Designing a minibinder for RNA polymerase subunit sigma-24

The starting design is a helical minibinder of 94 residues. It rests mainly through its third and fourth helices on a helical face of the target, RNA polymerase subunit sigma-24 from Xanthomonadaceae. Every structure and binding effect here is computed, not measured.

Target sequence: MSIDEGELVASYRRVERPLYNALYRMLWDAQECQDMIHDAYLRLWDRRDRVDPERVDALAWTAALNLARNRLRWRKLRGWPAAPDSLEGVAGTEDPAAEAEQANLHAALRRLPGRMLQVVLMAEFSGMAAREIGEVLGIPEGTVASRRHQAVKRLKQWLGEH

Starting design: RRRRRERVVRAVRRAFQEFLRNPRRRRAFERLERRSPRFFRRFRRFLRRGNGSEAFVFLRLLFAFAQRFFGGDPEIVRSFSTVVRKIRAAFRAA

A model of the two together, with the target as the first chain:
């Protein structure tokens, strides 16, 4: 199975916006998010002779989320700040409560184990069903459902703490 | 076929240099570059030295990226589209 440049670009047009939104919730850095998406698509192009056209969107998600997880691990080792940079204008809101809520959500997402974070972002933003996510990640559908459930449970607990 | 690809890369470089002579288009390009600096460093290296399978995908991704951010500016979008068409024609001729 292989893809051509038209199929790659069509995938980019479908995926880039929702993937950017998910990545931004992890990284809060517009440049890193955009570069990771472009890097993911260039990596798919390098392997184009082995890419199933029906899976290109899911593979782009997986590649980009893996890059973001690696970046978060690197930031944690370096003590990099988690505070948002609003150069891209994440918030168009002037509501302090909404701004604080977004910051709390971002912090809670960063506390999730990488395997749970990956599943919950894919489930929330990608439009893929649990079976599809499981096929892409190489895990049983039940594990996808379990990880999503545990992620949501932990997020509710952490966001309710304050 | 390496020589055909080198001629195409030179044509791409020339067309893009002409595109950037307009200050408004140059400023638009610089804004895109700031949003994805590693992607554009690879694109610039391709334009200077040229070659590889990445030529076609860089062009197509660049256009899709530009459309996303300048979709409200028809002149800028049309300018990028014109460059894409010229370069695609050069690839077909090669």
């Amino acid at each position: 199975m292989s893809i051509d440049e038209g199929e790659l670009v069509a995938s980019y047009r479908r995926v880039e916006r929702p993937l950017y939104n998910a990545l931004y919730r992890m990284l809060w850095d517009a440049q890193e998010c955009q570069d990771m998406i472009h890097d993911a698509y260039l990596r798919l192009w390098d392997r184009r002779d082995r890419v199933d056209p029906e899976r290109v969107d899911a593979l782009a998600w997986t590649a980009a989320l893996n890059l973001a997880r690696n970046r978060l691990r690197w930031r944690k080792l370096r003590g990099w700040p988690a505070a948002p940079d609003s150069l891209e204008g994440v918030a168009g809101t002037e509501d302090p409560a909404a701004e604080a809520e977004q910051a709390n959500l971002h912090a809670a997402l960063r506390r999730l184990p990488g395997r749970m974070l990956q599943v919950v972002l894919m489930a929330e933003f990608s439009g893929m069903a649990a079976r599809e996510i499981g096929e892409v990640l190489g895990i049983p559908e039940g594990t996808v459902a379990s990880r999503r459930h545990q992620a949501v449970k932990r997020l509710k607990q952490w966001l309710g703490e304050h | 076929r390496r020589r055909r690809r080198e001629r195409v890369v030179r044509a791409v470089r020339r067309a893009f240099q002409e595109f950037l002579r307009n200050p408004r288009r140059r400023r638009a390009f610089e804004r895109l570059e700031r949003r994805s600096p590693r992607f554009f460093r690879r694109f610039r290296r391709f334009l200077r030295r040229g070659n590889g399978s990445e030529a076609f995908v860089f062009l197509r991704l660049l256009f899709a990226f530009a459309q996303r951010f300048f979709g409200g500016d028809p002149e800028i979008v049309r300018s990028f589209s014109t460059v894409v068409r010229k370069i695609r024609a050069a690839f077909r001729a090669a």

Binder F39, F58 and L61 gather around target L42, while binder S36 and R38 meet target D35. Each round makes substitutions in the working design, the best binder so far, and is judged against it.

1. Binder F39 packs against target H38 and L42, and its backbone hydrogen-bonds to target D35. If we introduce F39Y, does predicted binding go down? Result: Yes, it drops. Tyrosine keeps the same contacts, so they do not explain the loss. Its added hydroxyl may be costly to bury.

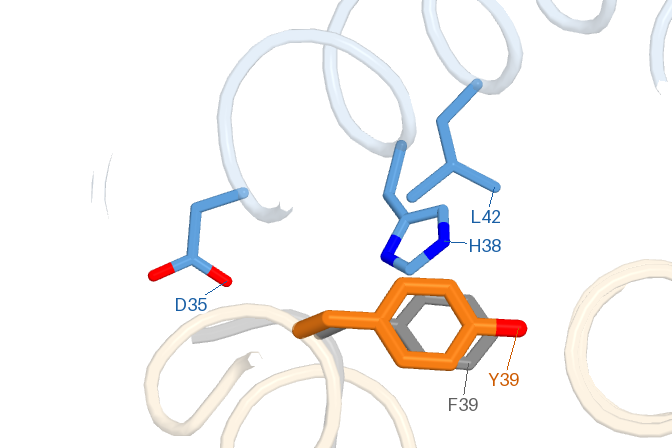
F39Y beside target D35, H38 and L42, with the old side chain gray, the new one orange and target residues blue. Only one of the repeated predictions is pictured each time, with dashes for its possible hydrogen bonds; a bond that most other predictions lack is treated as absent in the text.

2. Binder R35 grazes target Y20, A30, Q31 and Q34, and binder F63 grazes target R13. Do R35F and F63Q together reduce the modelled hold on the target? Result: Yes, the hold is reduced. Both new residues remain marginal. Binder R42 gains a salt bridge to target D46, but binder R34 loses its backbone hydrogen bond to target Q31, which may contribute to the decline.

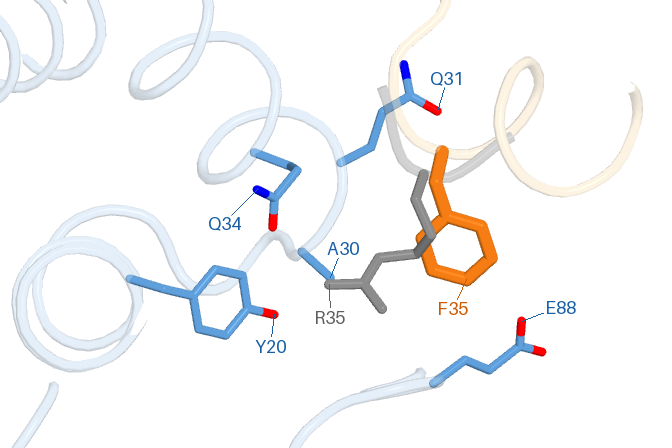
R35F with target Y20, A30, Q31 and Q34.

3. Binder P37 lies against target Q31, and binder L61 against target Y12 and L42. How is the computed favourability of binding affected by P37L with L61F? Result: It falls sharply. L37 still meets target Q31, and F61 additionally reaches target L8, V9 and Y41. However, binder R34 loses its bond to target Q31, and binder S36 stops packing on target Q34. The larger ring may shift the binder, though either substitution could be responsible.

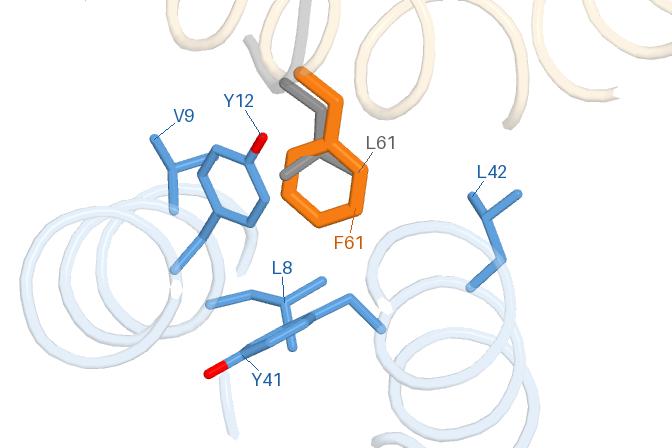
L61F among target L8, V9, Y12, Y41 and L42.

4. Binder R60 touches target V9 near the like-charged target R13, and binder A64 sits against target Y12 and R13. If we introduce R60M and A64L, does predicted binding go down? Result: Yes, it drops steeply. M60 removes the repulsion, and both new residues touch target V9. Yet binder Q67 loses its hydrogen bond to target R13, and binder S36 its packing on target Q34. Leucine may be too bulky where alanine fitted, but the effects cannot be separated.

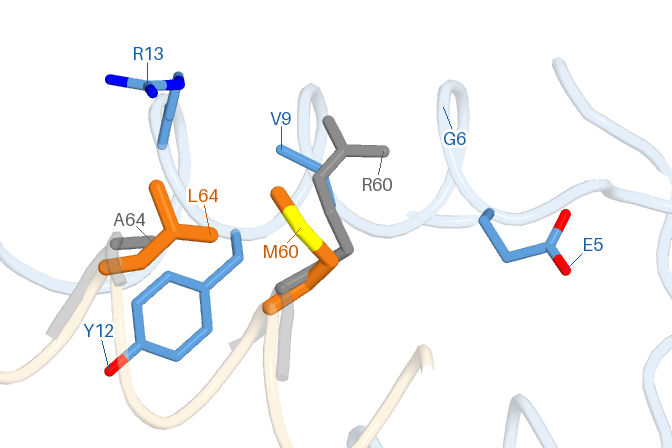
A64L and R60M near target V9, Y12 and R13.

5. Binder R38 meets target D35 through packing, a salt bridge and a backbone hydrogen bond, while binder F43 has no stable target contact. Do R38L and F43G reduce the modelled hold? Result: No, the hold becomes firmer, and both enter the working design. L38 keeps the packing and backbone bond without the salt bridge, and G43 stays off the target. Binder F46 replaces binder F58 against target L42. This repacking may help, but neither substitution can be credited alone.

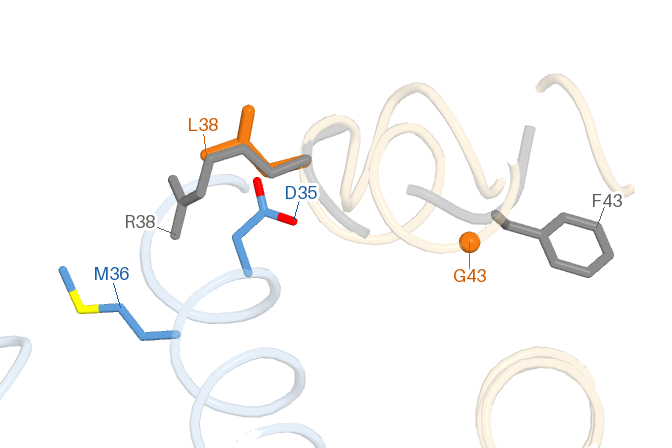
R38L and F43G with target D35 and M36.

6. Binder F46 now rests on target L42, and binder A64 still meets target Y12 and R13. How is computed binding affected by F46L with A64P? Result: It becomes less favourable. P64 keeps its neighbours, but L46 has no lasting contact, and binder L61 leaves target L8, Y41 and L42. Leucine may lack the reach, or proline, which cannot donate a backbone hydrogen bond, may distort the fourth helix.

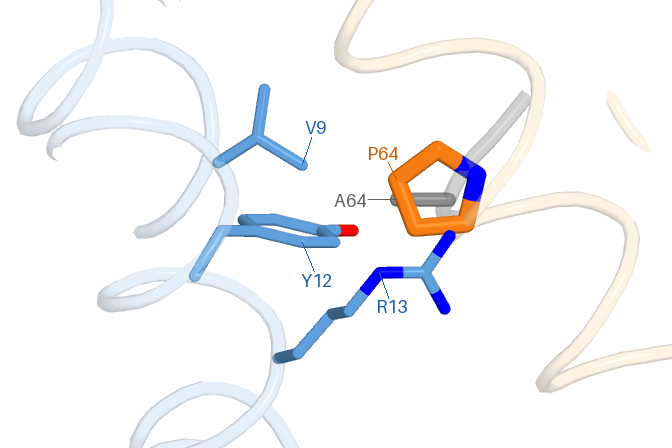
A64P beside target V9, Y12 and R13.

7. Binder F39 still contacts target D35, H38 and L42. Binder R60 lies against target E5 and V9, forming a salt bridge with E5. If we introduce F39V and R60E, does predicted binding go down? Result: Yes, severely. The model finds no reliable placement for the binder, so new contacts cannot be described. Valine could leave a cavity, and glutamate could repel target E5.

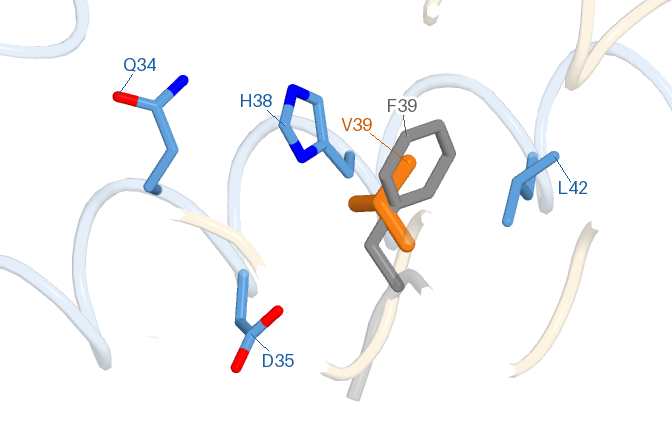
F39V laid onto the earlier design's pose, with target Q34, D35, H38 and L42.

8. Binder E54 sits close to target D46, and both are negative. Does E54R reduce the modelled hold? Result: No, the hold strengthens, and R54 joins the working design. It forms a salt bridge with target D46, so replacing repulsion with attraction is the likely reason. Packing also shifts elsewhere: binder R35 settles against target A30 and Q34, and binder V57 replaces binder L61 against target L8.

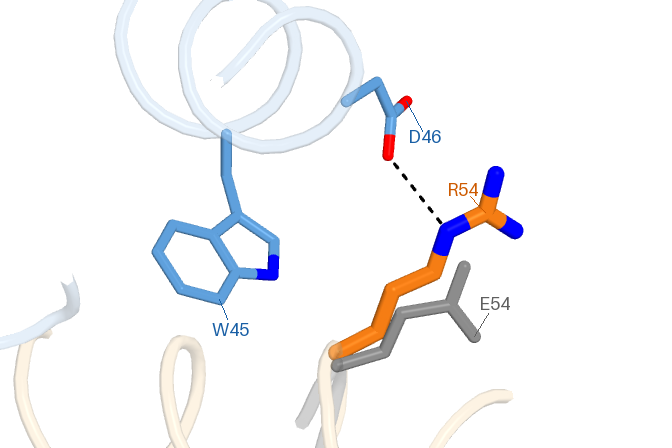
E54R beside target W45 and D46.

9. Binder R42 forms a salt bridge with target D39. How is the computed favourability of binding affected by R42K? Result: It is essentially unaffected, and the working design keeps R42. Lysine makes the same bridge, suggesting that either positive side chain serves.

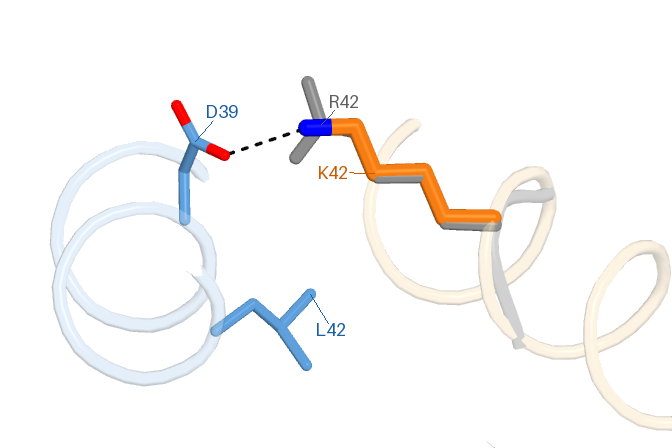
R42K near target D39 and L42.

10. Binder S53 hydrogen-bonds to target W45 and R48, and binder V57 nestles against target E5, L8 and W45. If we introduce S53D and V57I, does predicted binding go down? Result: No, it holds about steady, and neither is adopted. D53 trades the hydrogen bonds for a salt bridge to target R48, while I57 keeps valine's partners. Binder L61 regains target Y41 and L42 as binder R35 loses its packing, so gains and losses may cancel.

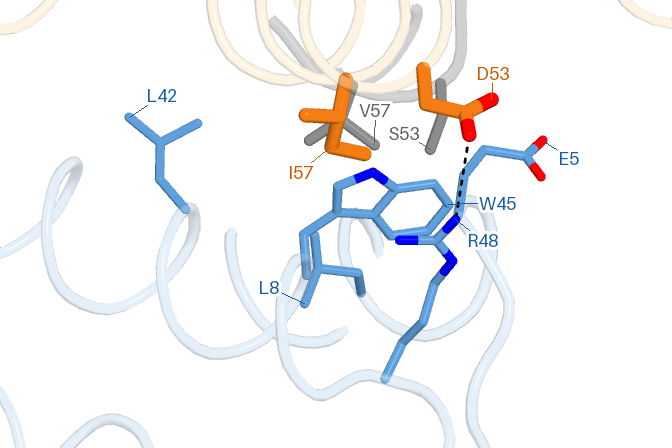
V57I and S53D with target E5, L8, W45 and R48.

11. Binder F56 only brushes target E5, with which binder R88 forms a salt bridge. Do F56N and R88W reduce the modelled hold? Result: No, the hold is much the same, and the working design stands. N56 remains peripheral and W88 makes no consistent contact. The lost bridge may be worth little, as is common when water can surround the charges.

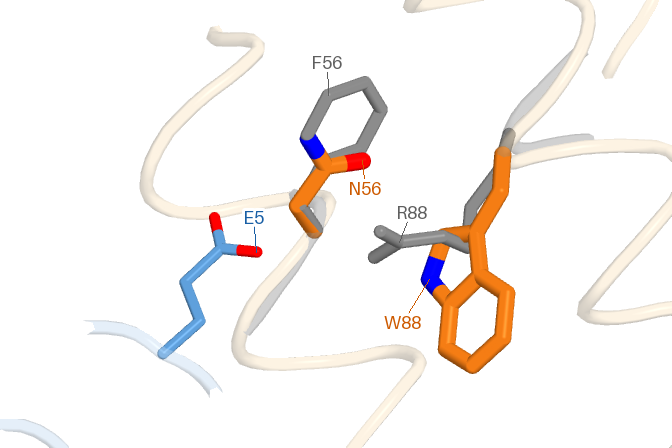
F56N and R88W near target E5.

12. Binder P37 packs against target Q31, and binder F56 skims target E5. How is computed binding affected by P37N with F56K? Result: It hardly moves, and neither is kept. N37 makes a backbone hydrogen bond to target D35, perhaps offsetting the one binder R34 loses to target Q31. K56 stays marginal despite its complementary charge.

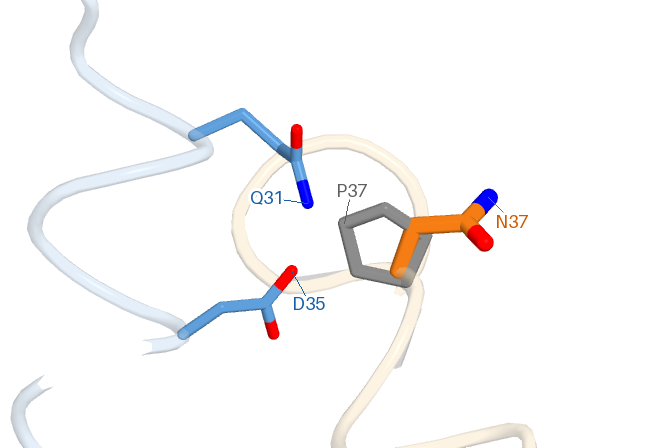
P37N beside target Q31 and D35.

13. Binder R54 pairs with target D46. If we introduce R54K, does predicted binding go down? Result: No, it stays about level, and R54 remains. Lysine preserves the salt bridge, supporting the idea that charge matters here more than exact shape.

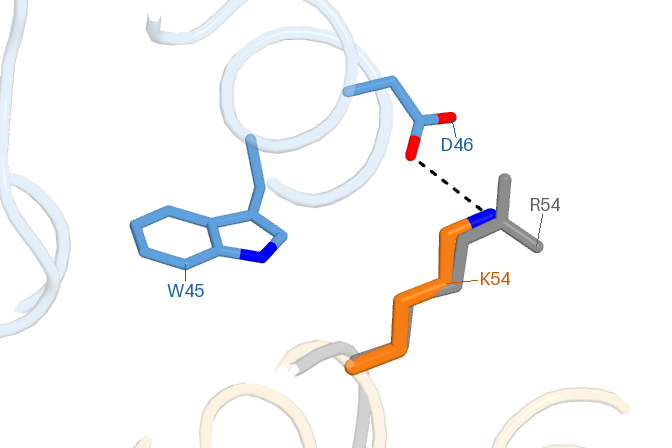
R54K beside target W45 and D46.

14. Binder R88 reaches from the fifth helix to pair with target E5. Does R88E reduce the modelled hold? Result: No, the hold is practically unaffected, and R88 stays. E88 has no persistent contact, while binder R68 gains packing on target R17. With even a charge reversal tolerated, this bridge appears dispensable.

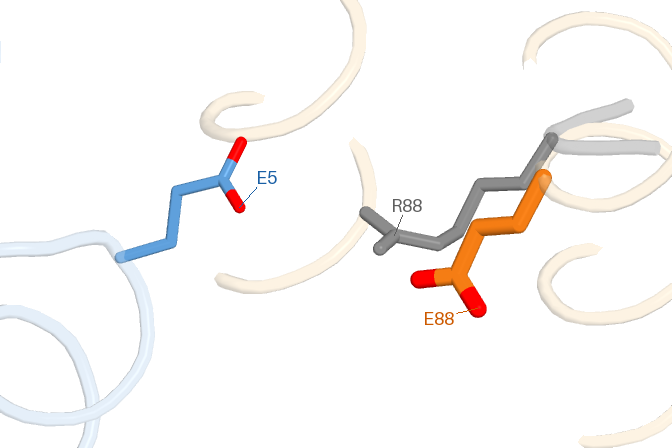
R88E near target E5.

15. Binder F46 leans on target L42. How is the computed favourability of binding affected by F46Y? Result: It is about the same, and F46 is retained. Tyrosine keeps the contact, so this site seems to accommodate a hydroxyl more easily than binder position 39 does.

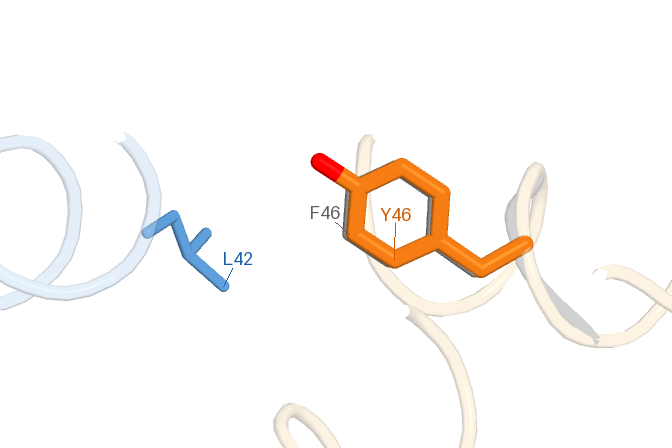
F46Y beside target L42.

16. Binder V57 contacts target E5, L8 and W45, and binder L61 contacts target Y12. If we introduce V57S and L61Y, does predicted binding go down? Result: Yes, drastically, and the variant is set aside. No dependable bound arrangement emerges. Serine may give up nonpolar packing, and tyrosine may crowd the site as phenylalanine might have in round 3.

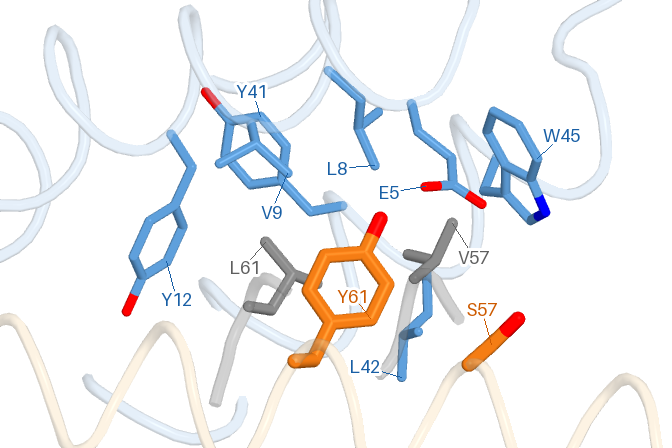
L61Y and V57S laid onto the earlier design's pose, with target L8, Y12, L42 and W45.

The best design overall comes from round 8 and carries R38L, F43G and E54R. Its interface is modelled with confidence, and it is predicted to bind far better than the start.

Final design: RRRRRERVVRAVRRAFQEFLRNPRRRRAFERLERRSPLFFRRGRRFLRRGNGSRAFVFLRLLFAFAQRFFGGDPEIVRSFSTVVRKIRAAFRAA

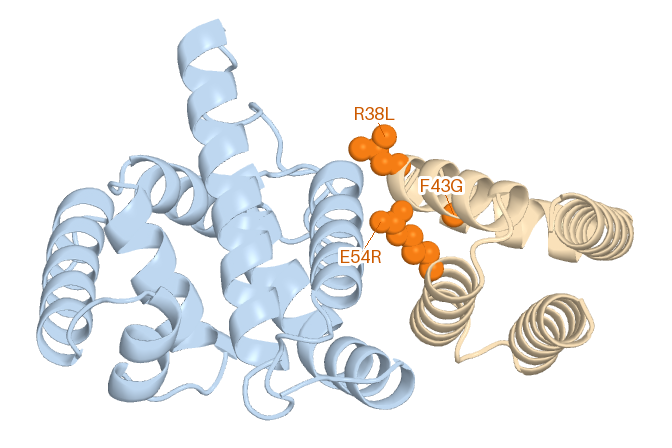
The final complex, target pale blue and binder pale orange, with side chains that differ from the start as orange spheres.

What does this target want? The predictions favor a closely fitted nonpolar centre. That means phenylalanine at binder 39 against target H38 and L42, and an aromatic ring at binder 46. It also means valine or isoleucine at binder 57, with leucine at 61 and alanine at 64 against target Y12. Around this centre, the best design keeps hydrogen bonds from binder 36, 38 and 39 to target D35, and from binder Q67 to target R13.

The predictions also favor arginine or lysine at binder 54, facing target D46, and accept either at binder 42, facing target D39. Binder L38 and G43 are favored as a pair, while binder 56 and 88 tolerate variety. They disfavor glutamate at binder 54 and tyrosine at 39. On the evidence of paired substitutions only, they also caution against small side chains at binder 39, serine at 57, replacing R60, aromatic rings at 61, and leucine or proline at 64.